# Shaping a nanobody interface against a nucleotidyltransferase domain

## The starting design

The starting design is a nanobody (VHH) that sets its three complementarity-determining regions (CDRs) against a nucleotidyltransferase domain-containing protein from Bacillaceae. All structures and binding outcomes here are computed predictions, untested by experiment.

Target sequence: MAEVHHREAILSKISNILRENLGDKQVTVYLFGSWAKGNIHTSSDIDIAIDHKNLPNGFLYRIRAAFEESTIPYQIDAIDLPNVDENFRNKVFREGIQWDVCKSESPLRTKH

Starting nanobody: QVQLVESGGGLVQSGDSLRLSCTASGRIFRFAFMGWYRQAPGKRRELVADINVNGFTAYADSVKGRFTISRDNTKDTVYLQMNSLKPEDTAVYYCNAFKLAPVRYYWGKGTQVTVSS

Folding the sequences together gives this model.
């Protein structure tokens, strides 16, 4: 359960799905909850939050469907961050870890 | 790319304390987690403690109350304070850093900790 590579394998699968569905969008993704806090015995849901301004209606349905069709053996709770209350959103900003999924290209490719 | 260098290991007696350090060649706030794993002879490598970019910590049950992980972003260093050491804490201790994008682990070469009874 606390295998060194288990967390990496699961988060890599999630990352690939997020990149496939959001990689060309203007979004910020956060990992939060127990998986972000480093619990070594995590069997809980994997919590992600997606912040954005102008994603089309139904984007979250596509992401959730992709997770459901995957081989990931955890429930993934994907949250539309603009549509939660402000206290919850501030908690995600404070305790979450940003997950860069928007660009498949290296950080070496600058914004210049 | 990223190099992690551990120090502070050694031979001590049961009940003693040690402090391990792990210095990264890059800025540690870019990692989602940094932490310590250990591997005793004939055993699997196991998580001892980690600390995330926001300062949240997690510990293996076997070390809770005895070990404390901390980080210093200005020195790009993560520490493991190990108190009340026991013979079963004998292992090679490895520093680890974990990124989310791309998802990747980086490992140090390890430092030996030996606790005699």
């Amino acid at each position: 359960m606390a295998e060194v590579h288990h967390r990496e394998a699961i988060l890599s699968k999630i990352s690939n799905i997020l990149r496939e569905n959001l990689g060309d969008k203007q979004v910020t993704v956060y990992l939060f909850g127990s998986w972000a806090k480093g619990n070594i015995h995590t069997s809980s849901d994997i919590d992600i939050a997606i912040d954005h301004k102008n994603l089309p209606n139904g984007f979250l349905y596509r992401i959730r469907a992709a997770f459901e069709e995957s081989t990931i053996p955890y429930q993934i709770d994907a949250i539309d961050l603009p549509n939660v209350d402000e206290n919850f959103r501030n908690k995600v900003f404070r305790e979450g870890i940003q997950w860069d999924v928007c660009k498949s290209e290296s950080p070496l490719r600058t914004k210049h | 790319q990223v190099q992690l260098v551990e120090s502070g290991g050694g031979l001590v007696q049961s009940g003693d304390s040690l402090r391990l350090s792990c210095t990264a060649s890059g800025r540690i706030f870019r990692f989602a987690f940094m932490g310590w794993y250990r591997q005793a002879p004939g055993k699997r490598r196991e998580l001892v403690a980690d600390i995330n970019v926001n300062g949240f910590t997690a510990y293996a049950d076997s070390v809770k109350g005895r070990f404390t992980i901390s980080r210093d972003n200005t020195k790009d260093t993560v520490y493991l304070q190990m108190n009340s050491l026991k013979p079963e804490d004998t292992a090679v201790y490895y520093c680890n850093a974990f990124k989310l994008a791309p998802v990747r682990y980086y490992w140090g070469k390890g430092t030996q900790v030996t606790v005699s009874s």

Numbering runs sequentially along each chain, without an antibody scheme. CDR1 and CDR2 cover target Ala36–Gly38 and Glu95–Ile97. CDR3 lies along the target helix bearing Val4, Arg7, Glu8 and Leu11, and reaches target Leu31 and Trp99.

Substitutions are always in the nanobody. Each variant is built on and compared with the reference, the best design so far, which stays in place unless a variant improves on it.

## CDR2 and the target backbone

In Asn52→Tyr + Tyr59→Glu, the original CDR2 asparagine hydrogen-bonds to the backbone of target Ala36 and touches Ile97, while Tyr59 has no lasting contact. Predicted affinity drops sharply, and no reliable binding mode emerges. A bulky ring may not fit where a short amide meets the backbone, although the new glutamate could also contribute.

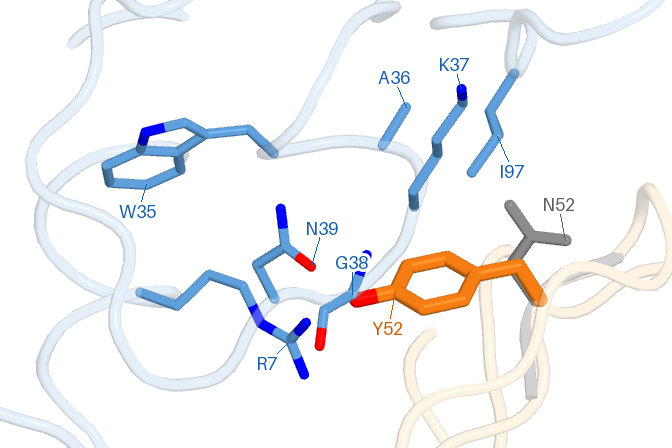
Asn52→Tyr overlaid on the reference pose near target Ala36 and Ile97, with the old side chain gray, the new one orange and target residues blue. Each close-up shows one of several predicted models, with close polar atoms joined by dashes; the text follows the consensus of the predictions, so the two can differ.

Ala58→Asn + Arg104→Lys replaces a CDR2 alanine resting on target Gly38 and a CDR3 arginine that grazes target Glu8. The variant is predicted to bind better and becomes the reference. Asn58 keeps the Gly38 contact and adds a hydrogen bond to the backbone of target Lys37, while Lys104 remains peripheral. That bond plausibly explains the gain, which comes even though nanobody Asp50 loses its salt bridge to target Arg7, and Phe33 and Asn52 lose touch with target Ile97.

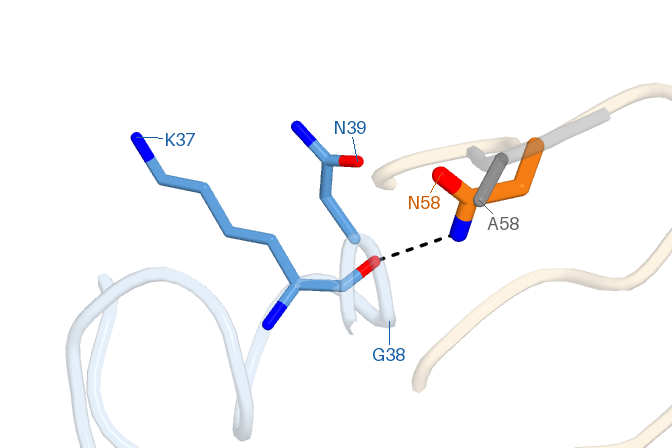
Ala58→Asn beside target Lys37, Gly38 and Asn39.

## The nonpolar contacts of CDR1 and CDR3

Phe98→Val + Leu100→Tyr alters CDR3, where Phe98 lies against target Leu11. Leu100 nestles among target Leu31, Ile97 and Trp99, and its backbone hydrogen-bonds to Trp99. What follows for predicted binding is severe impairment, with no credible pose. Valine may leave a gap, or tyrosine may crowd a patch suited to leucine.

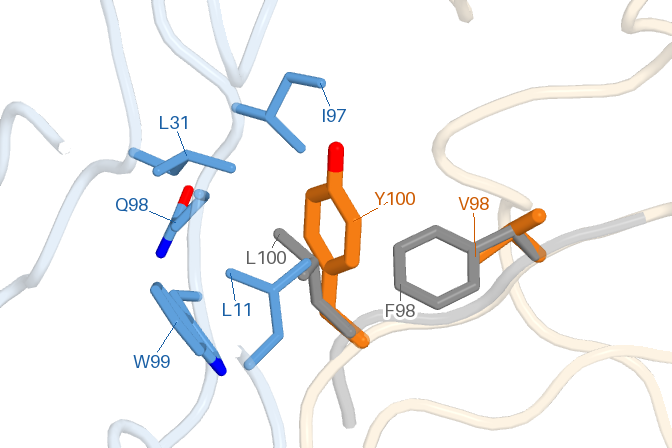
Phe98→Val + Leu100→Tyr overlaid on the reference pose near target Leu11, Leu31, Ile97 and Trp99.

Phe33→Ile + Phe98→Tyr + Val103→Met changes the CDR1 ring covering target Ala36–Gly38, the ring on target Leu11, and a CDR3 valine against target Glu8, Leu11 and Ser12. By the model's reckoning, this is a much weaker binder than the reference. It cannot be placed with confidence, and any of the altered shapes could be responsible.

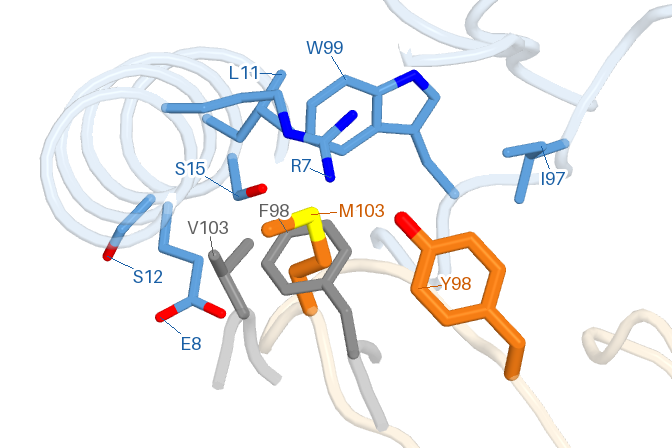
Phe98→Tyr + Val103→Met near target Glu8, Leu11 and Ser12.

Phe33→Trp + Asn52→Lys + Val103→Ala changes both residues that meet target Ala36, along with the valine on the target helix. Predicted affinity falls steeply, and the pose is uncertain. Larger side chains may crowd Ala36, while alanine offers the helix less nonpolar surface.

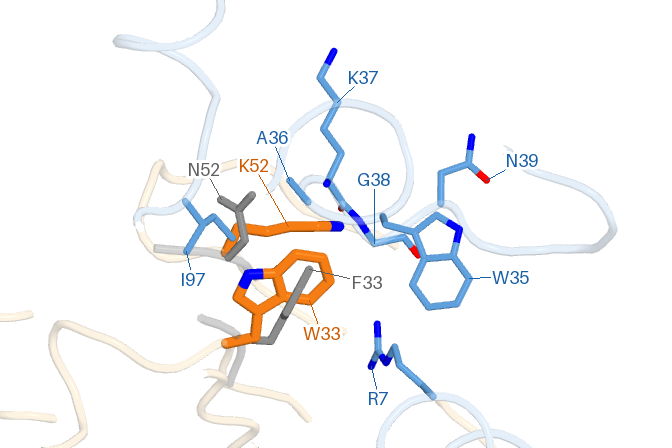
Phe33→Trp + Asn52→Lys overlaid on the reference pose near target Trp35–Asn39.

## Around target Ile97

In Asn54→Gln + Lys99→Ser, the CDR2 asparagine hydrogen-bonds to the backbone of target Glu95 and Gly96, whereas the CDR3 lysine makes no persistent contact. The variant is predicted to bind far better and becomes the reference. Gln54 keeps the Gly96 bond and lies against target Arg94 and Glu95, while Ser99 also has no steady partner. The longer amide may help, but so might an indirect effect of serine on the shape or charge of CDR3.

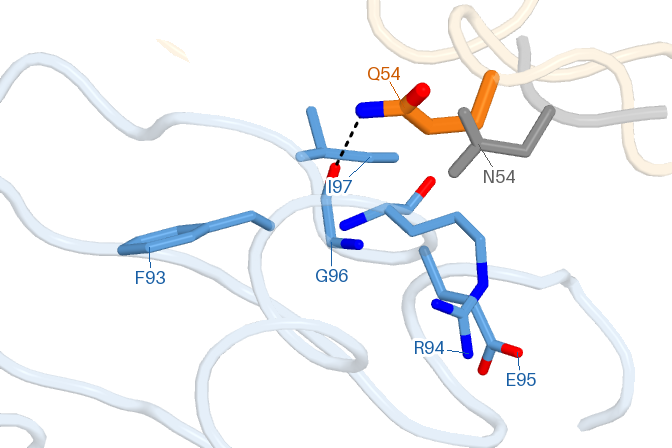
Asn54→Gln beside target Arg94, Glu95 and Gly96.

Ala32→Leu + Lys104→Gln enlarges a CDR1 residue touching target Ile97 and neutralizes the lysine skirting target Glu8. The modelled result is a large loss of binding, without a dependable pose. Position 32 may lack room for leucine, though the lost charge could matter too.

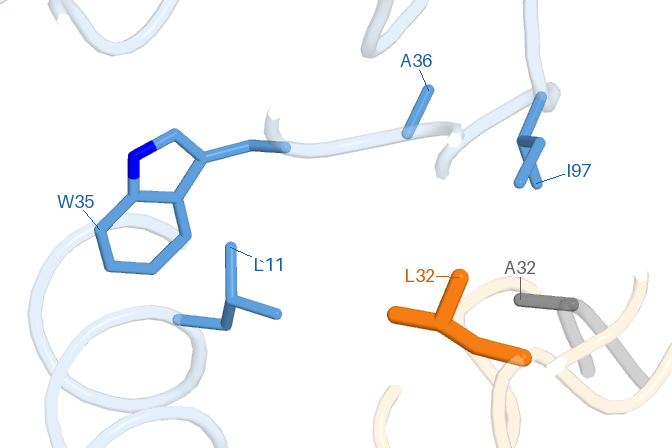
Ala32→Leu near target Ala36 and Ile97.

Leu100→Asp + Val103→Met replaces the leucine on target Leu31, Ile97 and Trp99 and the valine on the target helix. The model rates the variant far below the reference and finds no convincing placement. Burying a carboxylate among nonpolar groups is costly, which makes aspartate a likely culprit, although Met103 has appeared in another unfavorable variant.

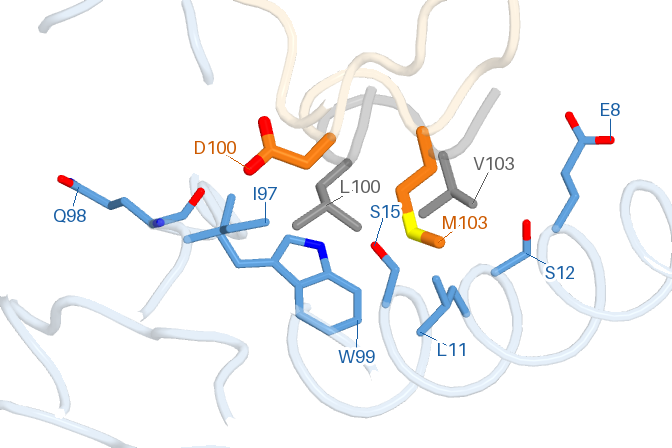
Leu100→Asp + Val103→Met overlaid on the reference pose near target Leu11, Ser12, Ile97 and Trp99.

Leu100→Met + Tyr105→Met changes the same leucine and a CDR3 tyrosine that lies on target Val4 and Glu8, hydrogen-bonding to Arg7 and, through its backbone, to Glu8. Predicted affinity goes down. Met100 touches target Leu11, Leu31 and Trp99 but loses Ile97 and the backbone bond to Trp99. Met105 stays on the helix without bonding to Arg7. These losses apparently outweigh gains elsewhere, including the restored salt bridge from nanobody Asp50 to target Arg7.

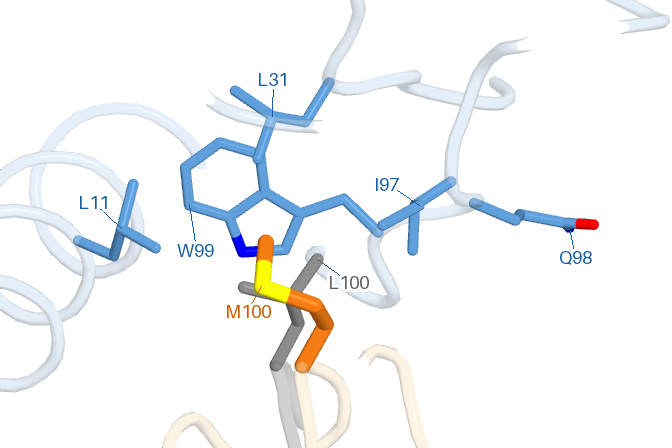
Leu100→Met near target Leu11, Leu31, Ile97 and Trp99.

## Target Lys37 and the helix face

Asn58→His + Lys104→Phe replaces the amide bonded to the backbone of target Lys37 and the lysine at the fringe of target Glu8. The variant is expected to bind much worse, and no trustworthy pose is found. Histidine can form hydrogen bonds, but its ring may not reproduce the geometry of asparagine. The effect of Phe104 cannot be separated out.

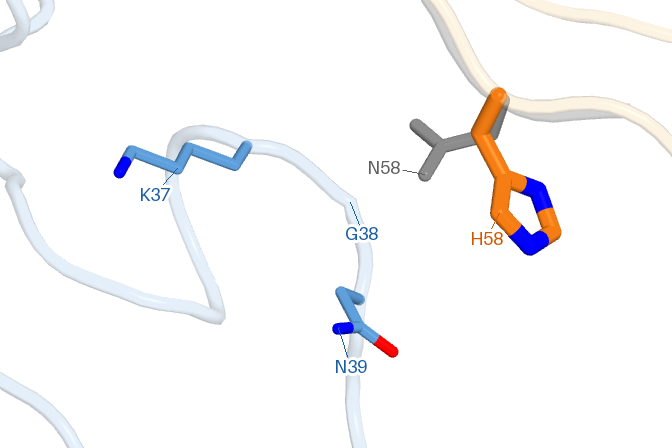
Asn58→His overlaid on the reference pose beside target Lys37–Asn39.

Asn58→Asp + Leu100→Tyr + Tyr105→Phe alters the residues that hydrogen-bond to target Lys37, Trp99 and Arg7, respectively. Predicted binding is heavily impaired, leaving the pose unresolved. Aspartate cannot normally donate a side-chain hydrogen bond, phenylalanine lacks the tyrosine hydroxyl, and Tyr100 may again be too bulky.

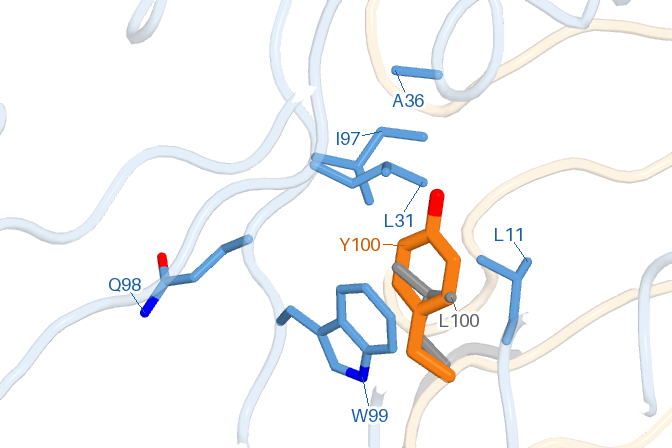
Leu100→Tyr overlaid on the reference pose near target Leu31, Ile97 and Trp99.

In Arg30→Lys + Asn52→Asp + Phe56→Leu, the CDR1 arginine has no regular partner, Asn52 meets target Ala36 and Ile97, and Phe56 in CDR2 rests on target Lys37 and Glu95. The model judges this a far weaker binder and settles on no clear pose. If Asn52 donates its bond to a backbone carbonyl, aspartate cannot stand in for it. Leucine also gives up a broad aromatic face.

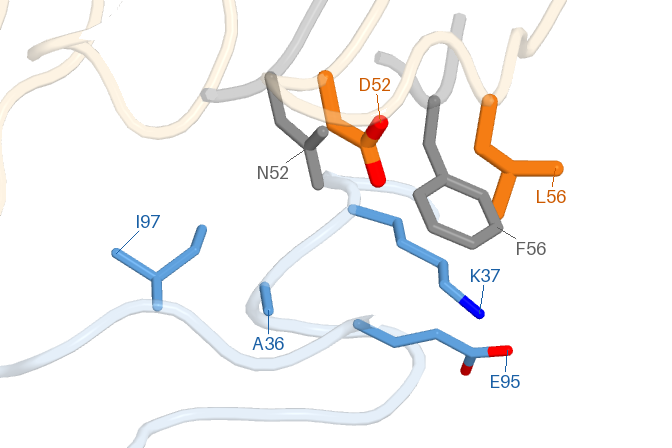
Asn52→Asp + Phe56→Leu near target Ala36, Lys37, Glu95 and Ile97.

Asn58→Asp + Phe98→Ile + Tyr105→Phe revisits the contacts with target Lys37, Leu11 and Arg7, in that order. Predicted affinity declines greatly, and the nanobody shifts on the target. Asp58 loses the Lys37 bond, Ile98 only brushes target Arg7 and Leu11, and Phe105 lies on target Glu8 and Leu11 without hydrogen bonds. The loss of these polar anchors may be what lets the pose slip.

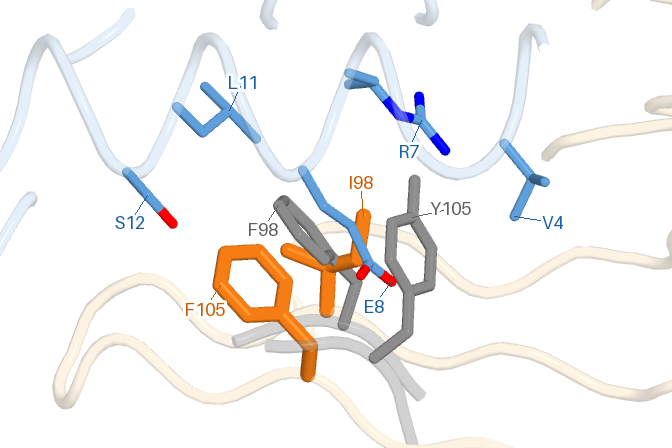
Phe98→Ile + Tyr105→Phe near target Val4, Arg7, Glu8 and Leu11.

## The target helix and its neighboring loops

Arg30→Trp + Phe33→Tyr + Tyr105→Arg changes the noncontacting arginine, the ring over target Ala36–Gly38 and the tyrosine bonded to target Arg7. The variant is predicted to bind far worse. Trp30 reaches target Gln98, and Tyr33 bonds to the backbone of target Trp35 and Ala36 but leaves Lys37 and Gly38. Arg105 forms a salt bridge with target Glu8 while sitting close to Arg7. Repulsion and lost packing may outweigh the new contacts.

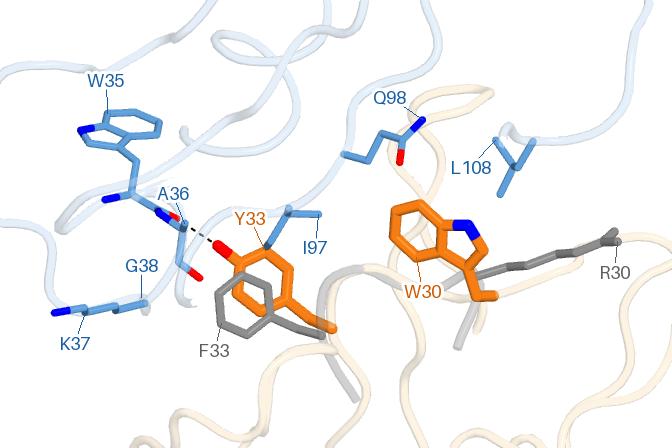
Arg30→Trp + Phe33→Tyr near target Trp35–Gly38 and Gln98.

Phe56→Tyr + Val103→Leu slightly enlarges the ring on target Lys37 and Glu95 and the valine on target Glu8, Leu11 and Ser12. The predicted effect on binding is a large impairment. Tyr56 loses Glu95, Leu103 loses Glu8, and nanobody Tyr105 loses its backbone bond to Glu8. Even conservative substitutions seem able to disturb the fit.

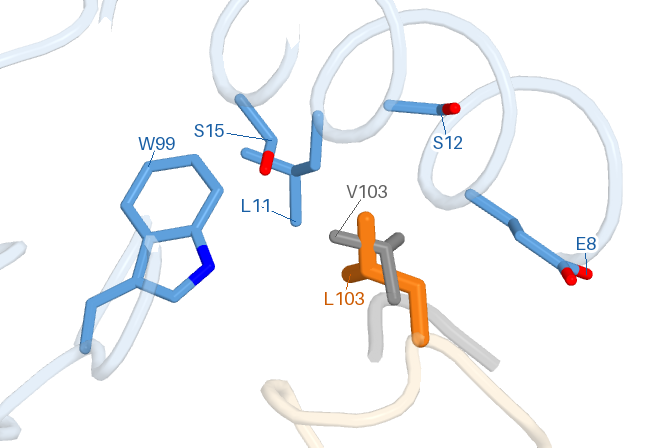
Val103→Leu near target Glu8, Leu11 and Ser12.

Phe29→Ser + Gln54→Asn + Tyr105→Asp replaces a CDR1 residue with no steady contact, the glutamine on target Arg94–Gly96, and the tyrosine on target Val4, Arg7 and Glu8. By the model's reckoning the variant is a stronger binder, and it becomes the reference. Asp105 forms a salt bridge with Arg7 and keeps the backbone bond to Glu8, despite their like charges. Nanobody Asn96 now also bonds to Arg7, while Phe98 gains target Glu8 and Val103 gains target Trp99. Asn54 recovers its bond to target Glu95, and Ser29 has no steady contact. Charge pairing with Arg7 is a plausible cause, and glutamine at 54 is evidently dispensable here.

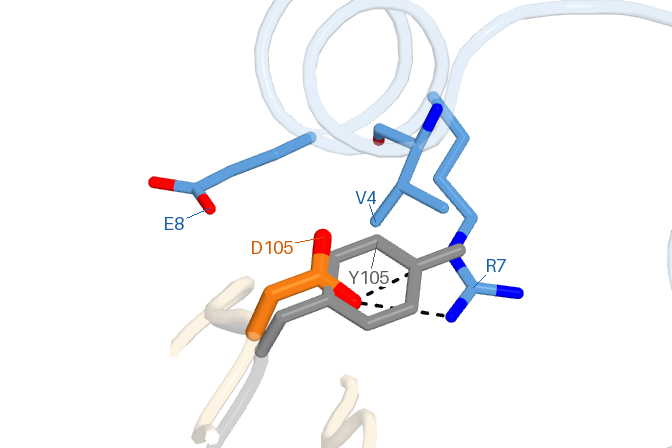
Tyr105→Asp beside target Val4, Arg7 and Glu8.

Asn52→Asp + Phe98→Asp puts carboxylates in place of the amide bonded to target Ala36 and the ring now lying on target Arg7, Glu8 and Leu11. Predicted affinity plunges, and no reliable pose remains. Position 98 probably needs nonpolar surface more than a charge near Arg7, and Asp52 may again forfeit the backbone bond.

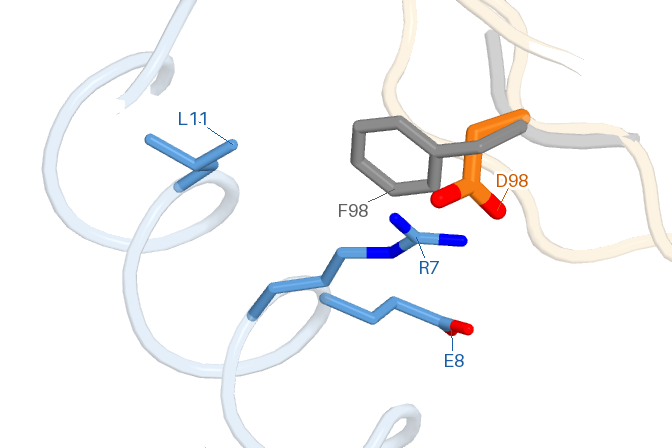
Phe98→Asp overlaid on the reference pose near target Arg7, Glu8 and Leu11.

Val103→Ile + Asp105→Tyr enlarges the valine between the target helix and Trp99 and replaces the aspartate paired with target Arg7. The variant is predicted to bind worse. Ile103 keeps the same partners, but Tyr105 trades the salt bridge for a hydrogen bond and loses the backbone bond to target Glu8. Nanobody Asn96 loses target Arg7, and Phe98 loses Glu8. This supports a role for Asp105, although a penalty from isoleucine cannot be excluded.

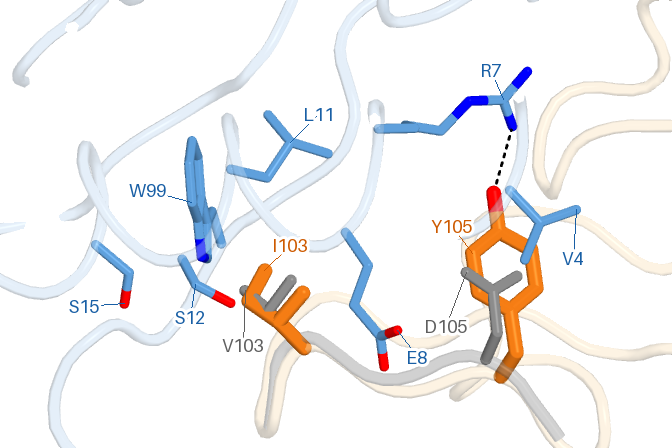
Val103→Ile + Asp105→Tyr near target Arg7, Glu8, Leu11 and Trp99.

Phe33→Leu + Val103→His changes the ring over target Ala36–Gly38 and the valine on target Glu8, Leu11, Ser12 and Trp99. Modelled binding suffers badly, with no well-defined pose. Leucine may cover the target less fully, and histidine brings a larger, polar group to a partly nonpolar site.

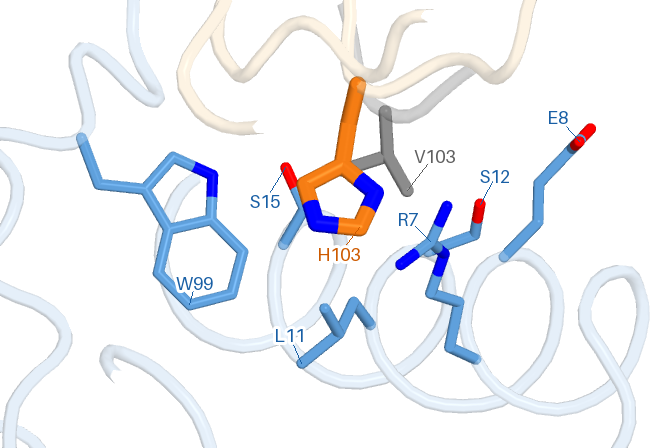
Val103→His overlaid on the reference pose near target Glu8, Leu11, Ser12 and Trp99.

## What this target wants from a binder

The best design is the Phe29→Ser + Gln54→Asn + Tyr105→Asp variant. It differs from the start by Phe29→Ser + Ala58→Asn + Lys99→Ser + Arg104→Lys + Tyr105→Asp. Its interface is modelled with confidence, and its predicted binding is far better than that of the starting design.

Final nanobody: QVQLVESGGGLVQSGDSLRLSCTASGRISRFAFMGWYRQAPGKRRELVADINVNGFTNYADSVKGRFTISRDNTKDTVYLQMNSLKPEDTAVYYCNAFSLAPVKDYWGKGTQVTVSS

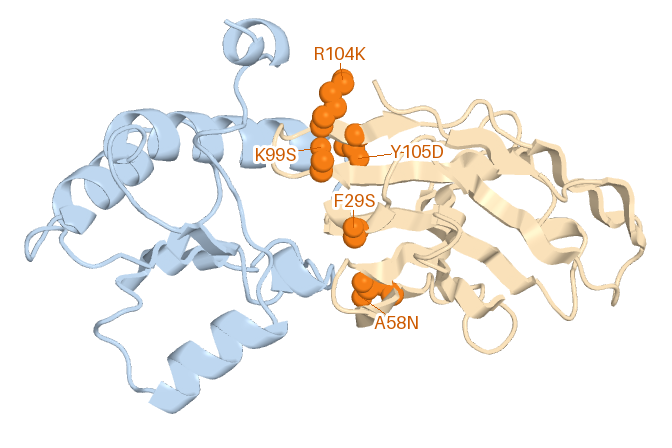
The whole final complex, with the target pale blue, the nanobody pale orange and side chains that differ from the start shown as orange spheres.

Because every variant combines substitutions, preferences at single positions remain inferences. The predictions favor neutral amides facing the target's exposed backbone: Asn52 at target Ala36, Asn58 at target Lys37, and asparagine or glutamine at 54 beside target Gly96. At target Arg7 they favor an acidic partner, Asp105, supported by nanobody Asn96.

They also favor closely fitted nonpolar side chains. Phe33 and Phe56 flank target Lys37, a small Ala32 meets target Ile97, Phe98 and Val103 lie on target Leu11, and Leu100 sits among target Leu31, Ile97 and Trp99.

On this evidence, the changes to avoid are charges or rings at nanobody positions 52 and 58, a positive charge at 105, and carboxylates at 98 or 100. Resizing the nonpolar contacts is also risky, since every variant that does so is predicted to bind worse.